Side-chain swaps in a minibinder against a DUF6036 domain-containing protein

The binder covers a surface of strands, loops and helix on a DUF6036 domain-containing protein from Actinomycetes. Leucines and a phenylalanine make much of this surface oily, while exposed backbone offers hydrogen-bond partners.

Target sequence: MTVYMSPEQTKQLLHELASRMNDAGIQGFIRVVGGAAIALLNPARRLTVDIDALVLPLGSADSIIAELAEKYELPEDWINDAAKGFIPLVGLDEWIEVEVIGGVSISIASIDMLLAMKLYANRSTRDADDITFLLDACNITSVEHAQEIYERYHAQDVIKDSAVIRIEHWLASRN

Starting minibinder, 65 residues: MGDPYQIQYELIMSAVAAGYSLKESIKIAEVAFPPVYRRIVLGPNGEETIEEFIRRKRREHGLGR

At the start, the first of the binder's three helices lies across target Phe29, Leu54, Leu56 and Leu89, and the second meets the target loop around Leu92. All structures and binding effects described here are computed predictions, and none is an experimental measurement. Each design is made from, and compared with, the best one so far, called the baseline.

1. What does R58L, in the binder's third helix, do? Result: The design ranks far higher and becomes the baseline. Binder Arg58 only grazes target Asp157, and the leucine has no lasting target contact. The binder also shifts on the target, so the gain may reflect how it sits as a whole.

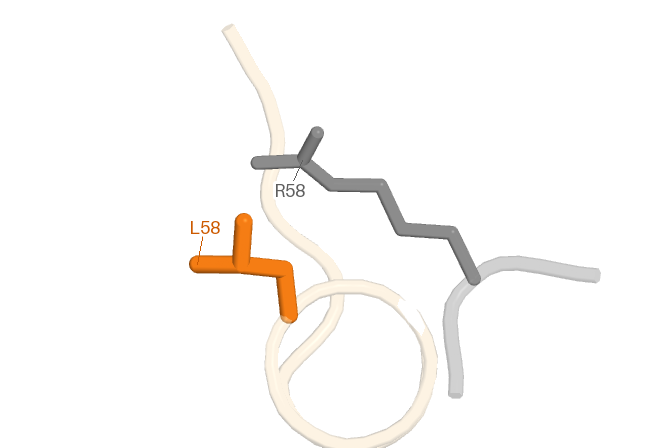
R58L, with the old binder laid onto the new pose, the old side chain gray and the new one orange; target residues, blue in close-ups, are too distant to appear. Here and below, any dashes link polar atoms that lie close in one sampled model; the description keeps to bonds found in a majority of the models.

2. How does F33W+P44E, in the second helix and the following loop, compare? Result: It ranks about the same, and the baseline stays. Binder Trp33 rests against target Leu89 as the phenylalanine does and adds a hydrogen bond to its backbone, while binder Glu30 loses touch with target Val90. Position 44 makes no regular contact either way. An extra hydrogen bond need not improve a design.

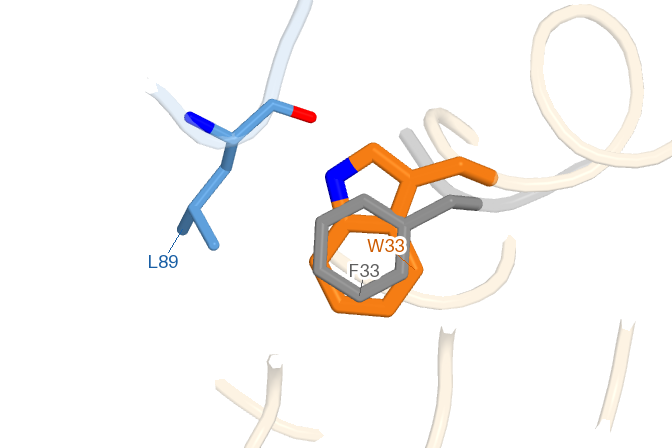
F33W beside target Leu89.

3. What follows from P34M in the second helix? Result: The design is predicted to bind more tightly, and the swap is kept. Neither residue holds the target directly, but binder Tyr37 now meets target Val90 and binder Ile40 meets target Leu89. Proline interrupts helical hydrogen bonding, so removing it may let this stretch settle against the target loop.

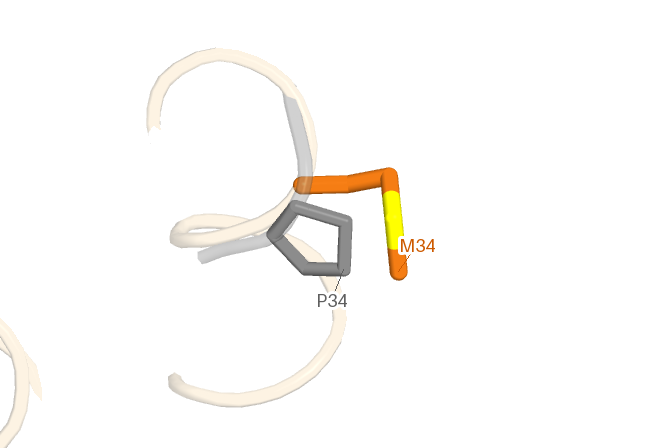
P34M, with no target residue near enough to show.

4. How does I40P, further along that helix, fare? Result: It ranks lower and is dropped. Binder Ile40 lies against target Leu89; proline gives up that contact, and binder Tyr37 loses target Val90 too. Both contacts gained with P34M disappear, plausibly because proline distorts the helix.

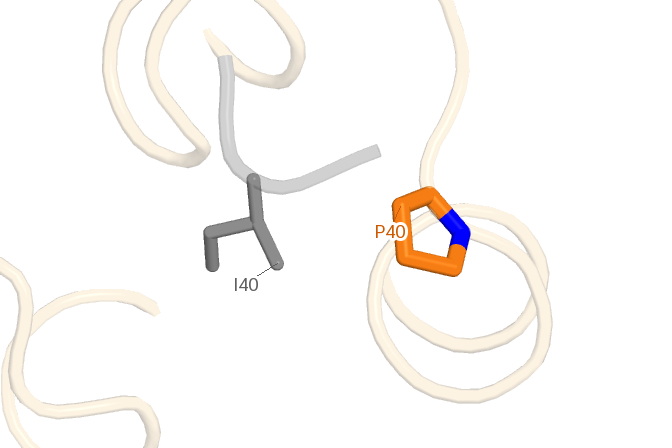
I40P, with the old binder overlaid on the new pose and no target residue in range.

5. What happens with D3K, in the binder's opening loop? Result: Predicted binding is weaker, so Asp3 stays. The aspartate touches target Leu58 and forms a salt bridge with target Lys84. Lysine hardly reaches that leucine and brings a positive charge where a negative one was paired, which probably explains the loss.

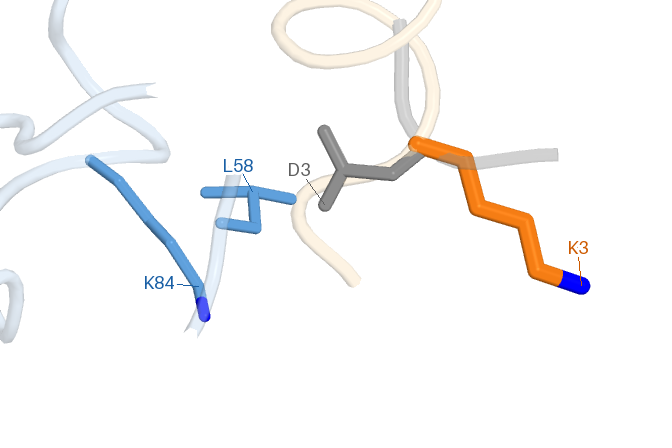
D3K with target Leu58 and Lys84.

6. Where does I26V+E30G, in the second helix, rank? Result: Far lower, and it is set aside. In the baseline, binder Ile26 sits against target Leu92 and Asp93, while binder Glu30 lies along target Val90 to Leu92 and hydrogen-bonds to the backbone of Gly91 and Leu92. The variant cannot be placed reliably on the target. Shorter side chains may lose hold of this loop, and glycine may loosen the helix, but the two swaps cannot be judged separately.

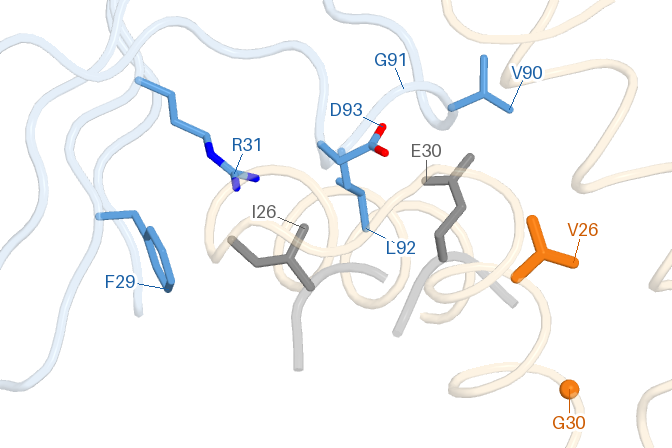
I26V+E30G laid onto the earlier pose, with target Phe29, Arg31 and Val90 to Asp93.

7. What is the effect of Y5I+Y9A in the first helix? Result: By the model, the design is far less likely to bind, and both tyrosines stay. Binder Tyr5 nestles among target Leu54, Lys84, Ile87 and Leu89, hydrogen-bonding to the backbone of Lys84 and Ile87. Binder Tyr9 covers target Phe29, Leu56 and Pro57 and bonds to the backbone of Gln27. No dependable bound arrangement emerges for the variant, presumably because both rings and their hydroxyls are gone.

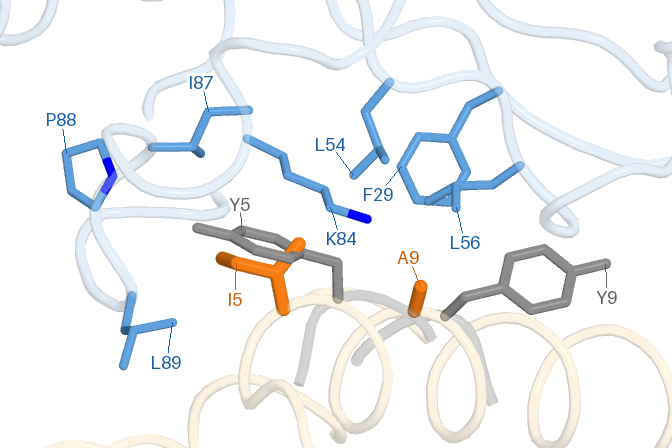
Y5I+Y9A with target residues including Phe29, Leu54, Leu56, Lys84 and Leu89.

8. Does F53I, in the third helix, change the ranking? Result: It is essentially unchanged, and the baseline keeps Phe53. Neither hydrophobic side chain engages the target consistently, which fits the even outcome.

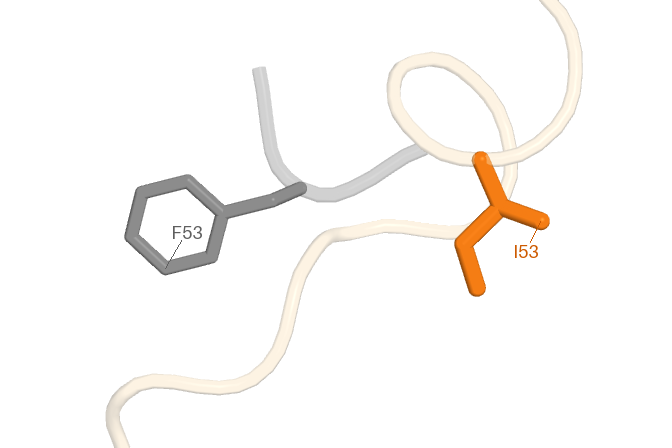
F53I, with the old binder laid onto the new pose and no target residue nearby.

9. What comes of A29Q+E30T in the second helix? Result: The design ranks far worse and is discarded. Binder Gln29 presses on target Leu92, which alanine only brushes. Binder Thr30, however, touches target Asp93 in place of glutamate's hydrogen bonds to the backbone of target Gly91 and Leu92. Binder Phe33 and Ile40 also lose target Leu89. Threonine may be too short to make those bonds, although the glutamine could share the blame.

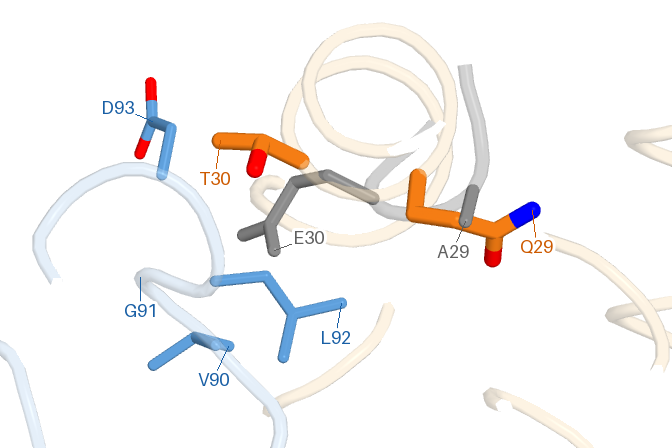
A29Q+E30T against target Val90, Gly91, Leu92 and Asp93.

10. How does D3W+K27E, in the opening loop and second helix, perform? Result: It is predicted to bind far more weakly and is not kept. Binder Asp3 pairs with target Lys84, whereas binder Lys27 only skims target Asp93. The variant has no trustworthy placement. Tryptophan cannot form the salt bridge, and Glu27 may be repelled by target Asp93, so either swap could contribute.

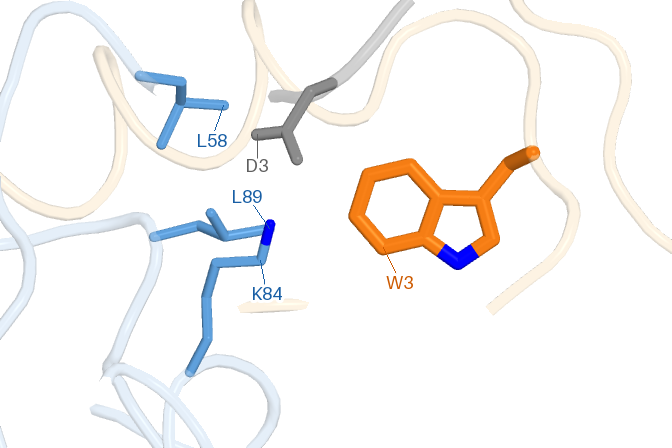
D3W laid onto the earlier pose, with target Leu58, Lys84 and Leu89.

11. What does F53H+L58R do in the third helix? Result: The design ranks higher and becomes the baseline. Neither old residue has a lasting target contact. Binder His53 now hydrogen-bonds to the backbone of target Ala155 and Gln156, while binder Arg58 forms a salt bridge with target Glu151 and leans on Val158. Binder Val41 and Ile54 also reach target Ala155, and Ile54 meets target Glu151. This reverses the swap of design 1, suggesting that arginine's value depends on its surroundings, which now include Met34 and His53. Neither swap can take sole credit.

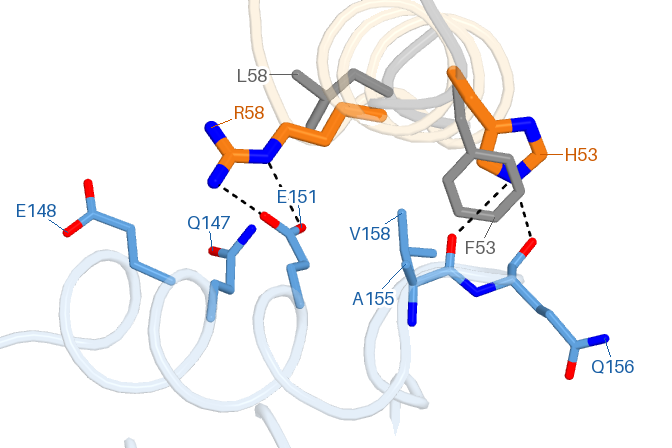
F53H+L58R, with the old binder laid onto the new pose, near target Glu151, Ala155, Gln156 and Val158.

12. What about G2P+I54K, in the opening loop and third helix? Result: It ranks about level with the baseline, which stays. Binder Lys54 keeps isoleucine's contacts with target Glu151 and Ala155, probably through its long hydrocarbon stem, and adds a hydrogen bond to the Glu151 backbone. Binder Arg58 gains packing against that glutamate, while binder Gln6 loses target Pro57. Position 2 has no regular partner in either form.

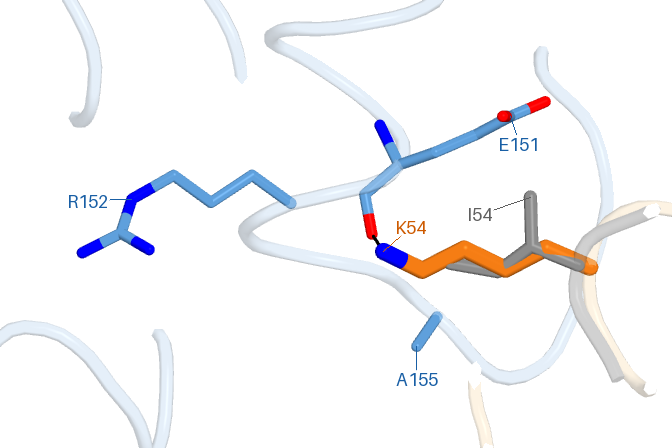
I54K with target Glu151, Arg152 and Ala155.

13. How does I40V+L63Q, in the second helix and the tail, turn out? Result: It ranks worse and is dropped. In this baseline, the backbone of binder Ile40 hydrogen-bonds to target Gln156, and binder Leu63 rests on target Val158. Both contacts go, leaving Val40 just brushing target Leu89. Binder His53 loses its hydrogen bonds and Val41 loses target Ala155, though binder Lys57 picks up target Gln156. A looser fit along this target loop is the likely cause.

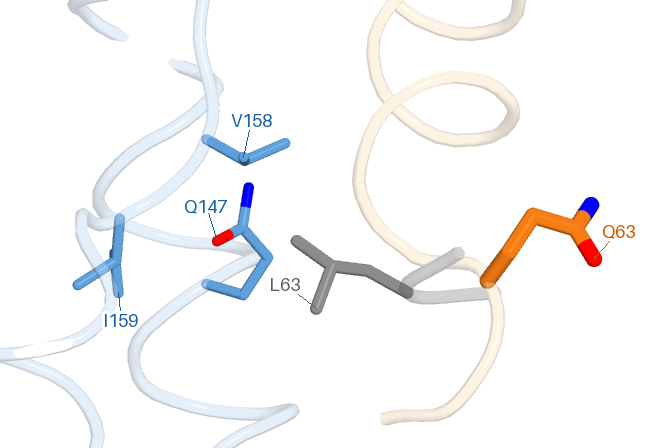
L63Q with target Gln147, Val158 and Ile159.

14. Where does V36I+L63E, in the same two segments, land? Result: Predicted binding is about the same, and neither swap is kept. Position 36 has no persistent contact before or after, and binder Glu63 gives up leucine's contact with target Val158. That contact therefore seems dispensable, which hints, without proving it, that I40V matters more in design 13.

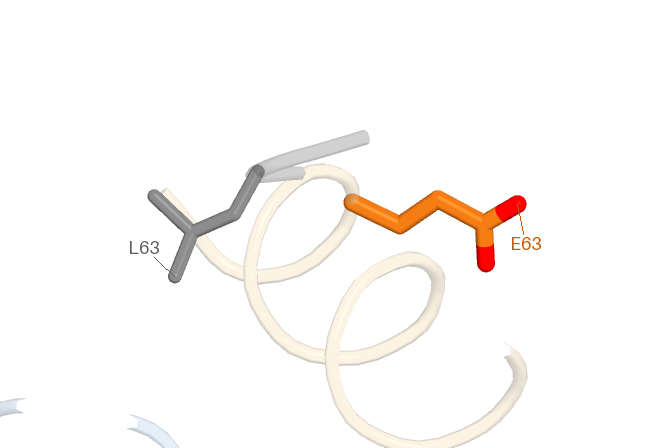
L63E, with the old binder overlaid on the new pose and no target residue close by.

15. Does S14A, in the first helix, make a difference? Result: The rank scarcely moves, and Ser14 stays. Neither serine nor alanine holds a target contact here, and the hydroxyl appears to matter little.

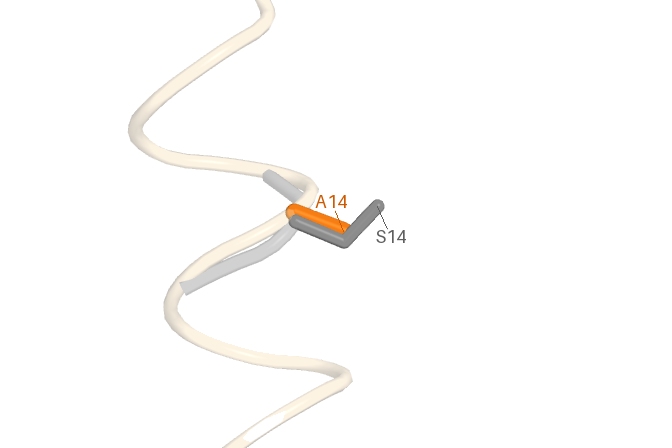
S14A, with no target residue within drawing range.

16. What is the outcome of E47D, in the loop before the third helix? Result: The design ranks much as the baseline does and is not adopted. The swap shortens the side chain but preserves its charge, and neither version settles on the target.

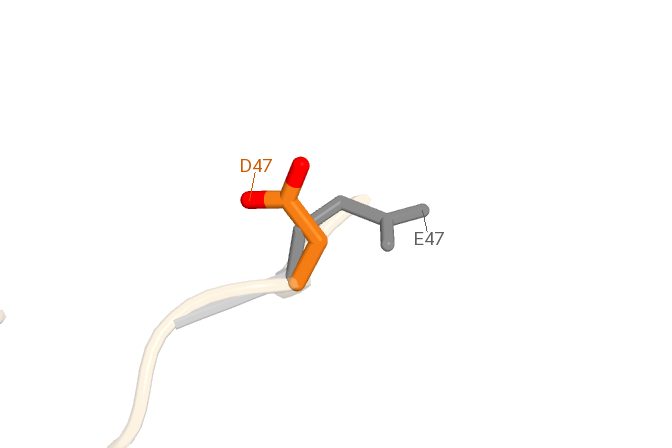
E47D, with no target residue close enough to appear.

17. How does S25A, in the second helix, compare? Result: It ranks far lower, so Ser25 stays. Neither residue has a stable target contact, so the contacts do not explain the drop. The serine might support the binder's own fold, but that is conjecture.

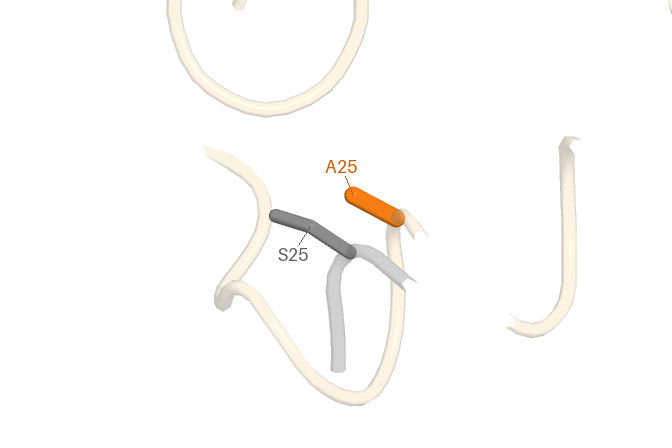
S25A, with no target residue near enough to draw.

18. What happens with Y5W in the first helix? Result: The design is far less likely to bind, by the model, and Tyr5 stays. Tryptophan still touches target Leu54, Lys84, Ile87 and Leu89, and adds Pro88, but loses tyrosine's hydrogen bonds to the backbone of Lys84 and Ile87. A larger ring apparently cannot make up for a well-placed hydroxyl.

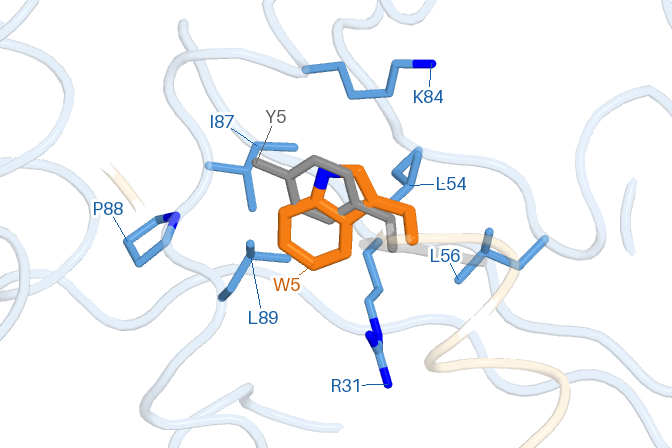
Y5W among target residues including Leu54, Lys84, Ile87, Pro88 and Leu89.

The best overall is design 11, which ranks far higher than the start and has a confidently predicted interface. Because position 58 returns to arginine, its net change is P34M+F53H.

Final sequence: MGDPYQIQYELIMSAVAAGYSLKESIKIAEVAFMPVYRRIVLGPNGEETIEEHIRRKRREHGLGR

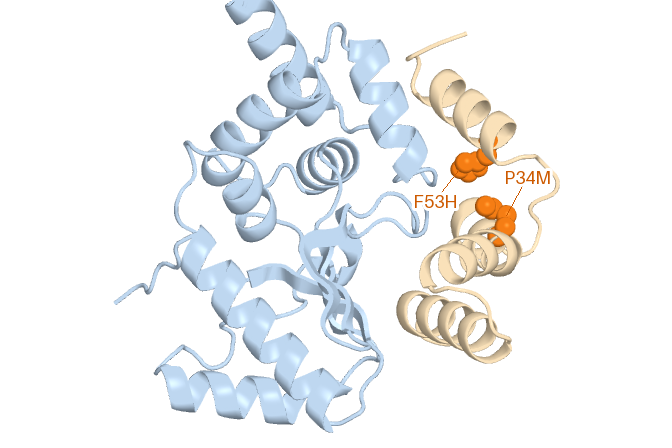
The final complex, with the target pale blue, the binder pale orange and side chains that differ from the start as orange spheres.

What does this target want from a binder? The predictions favor side chains that cover its hydrophobic patches while hydrogen-bonding to its backbone. On the first helix, that means tyrosine at position 5 and probably at 9, with binder Ile12, Met13 and the second helix's Leu22 also covering target Phe29. Position 3 favors an acidic residue facing target Lys84. Along the target loop from Leu89 to Asp93, the favored designs keep binder Ile26 and Glu30, though these are tested only in double swaps, and position 34 does better with methionine than proline. On the third helix, His53 and Arg58 are favored together, the histidine bonding to the backbone of target Ala155 and Gln156 and the arginine pairing with target Glu151.

The predictions disfavor lysine at binder position 3, tryptophan at 5, alanine at 25, proline at 40, and the paired swaps that shorten Glu30. Added contacts alone are a poor guide, especially when they come at the cost of hydrogen bonds to the target's backbone.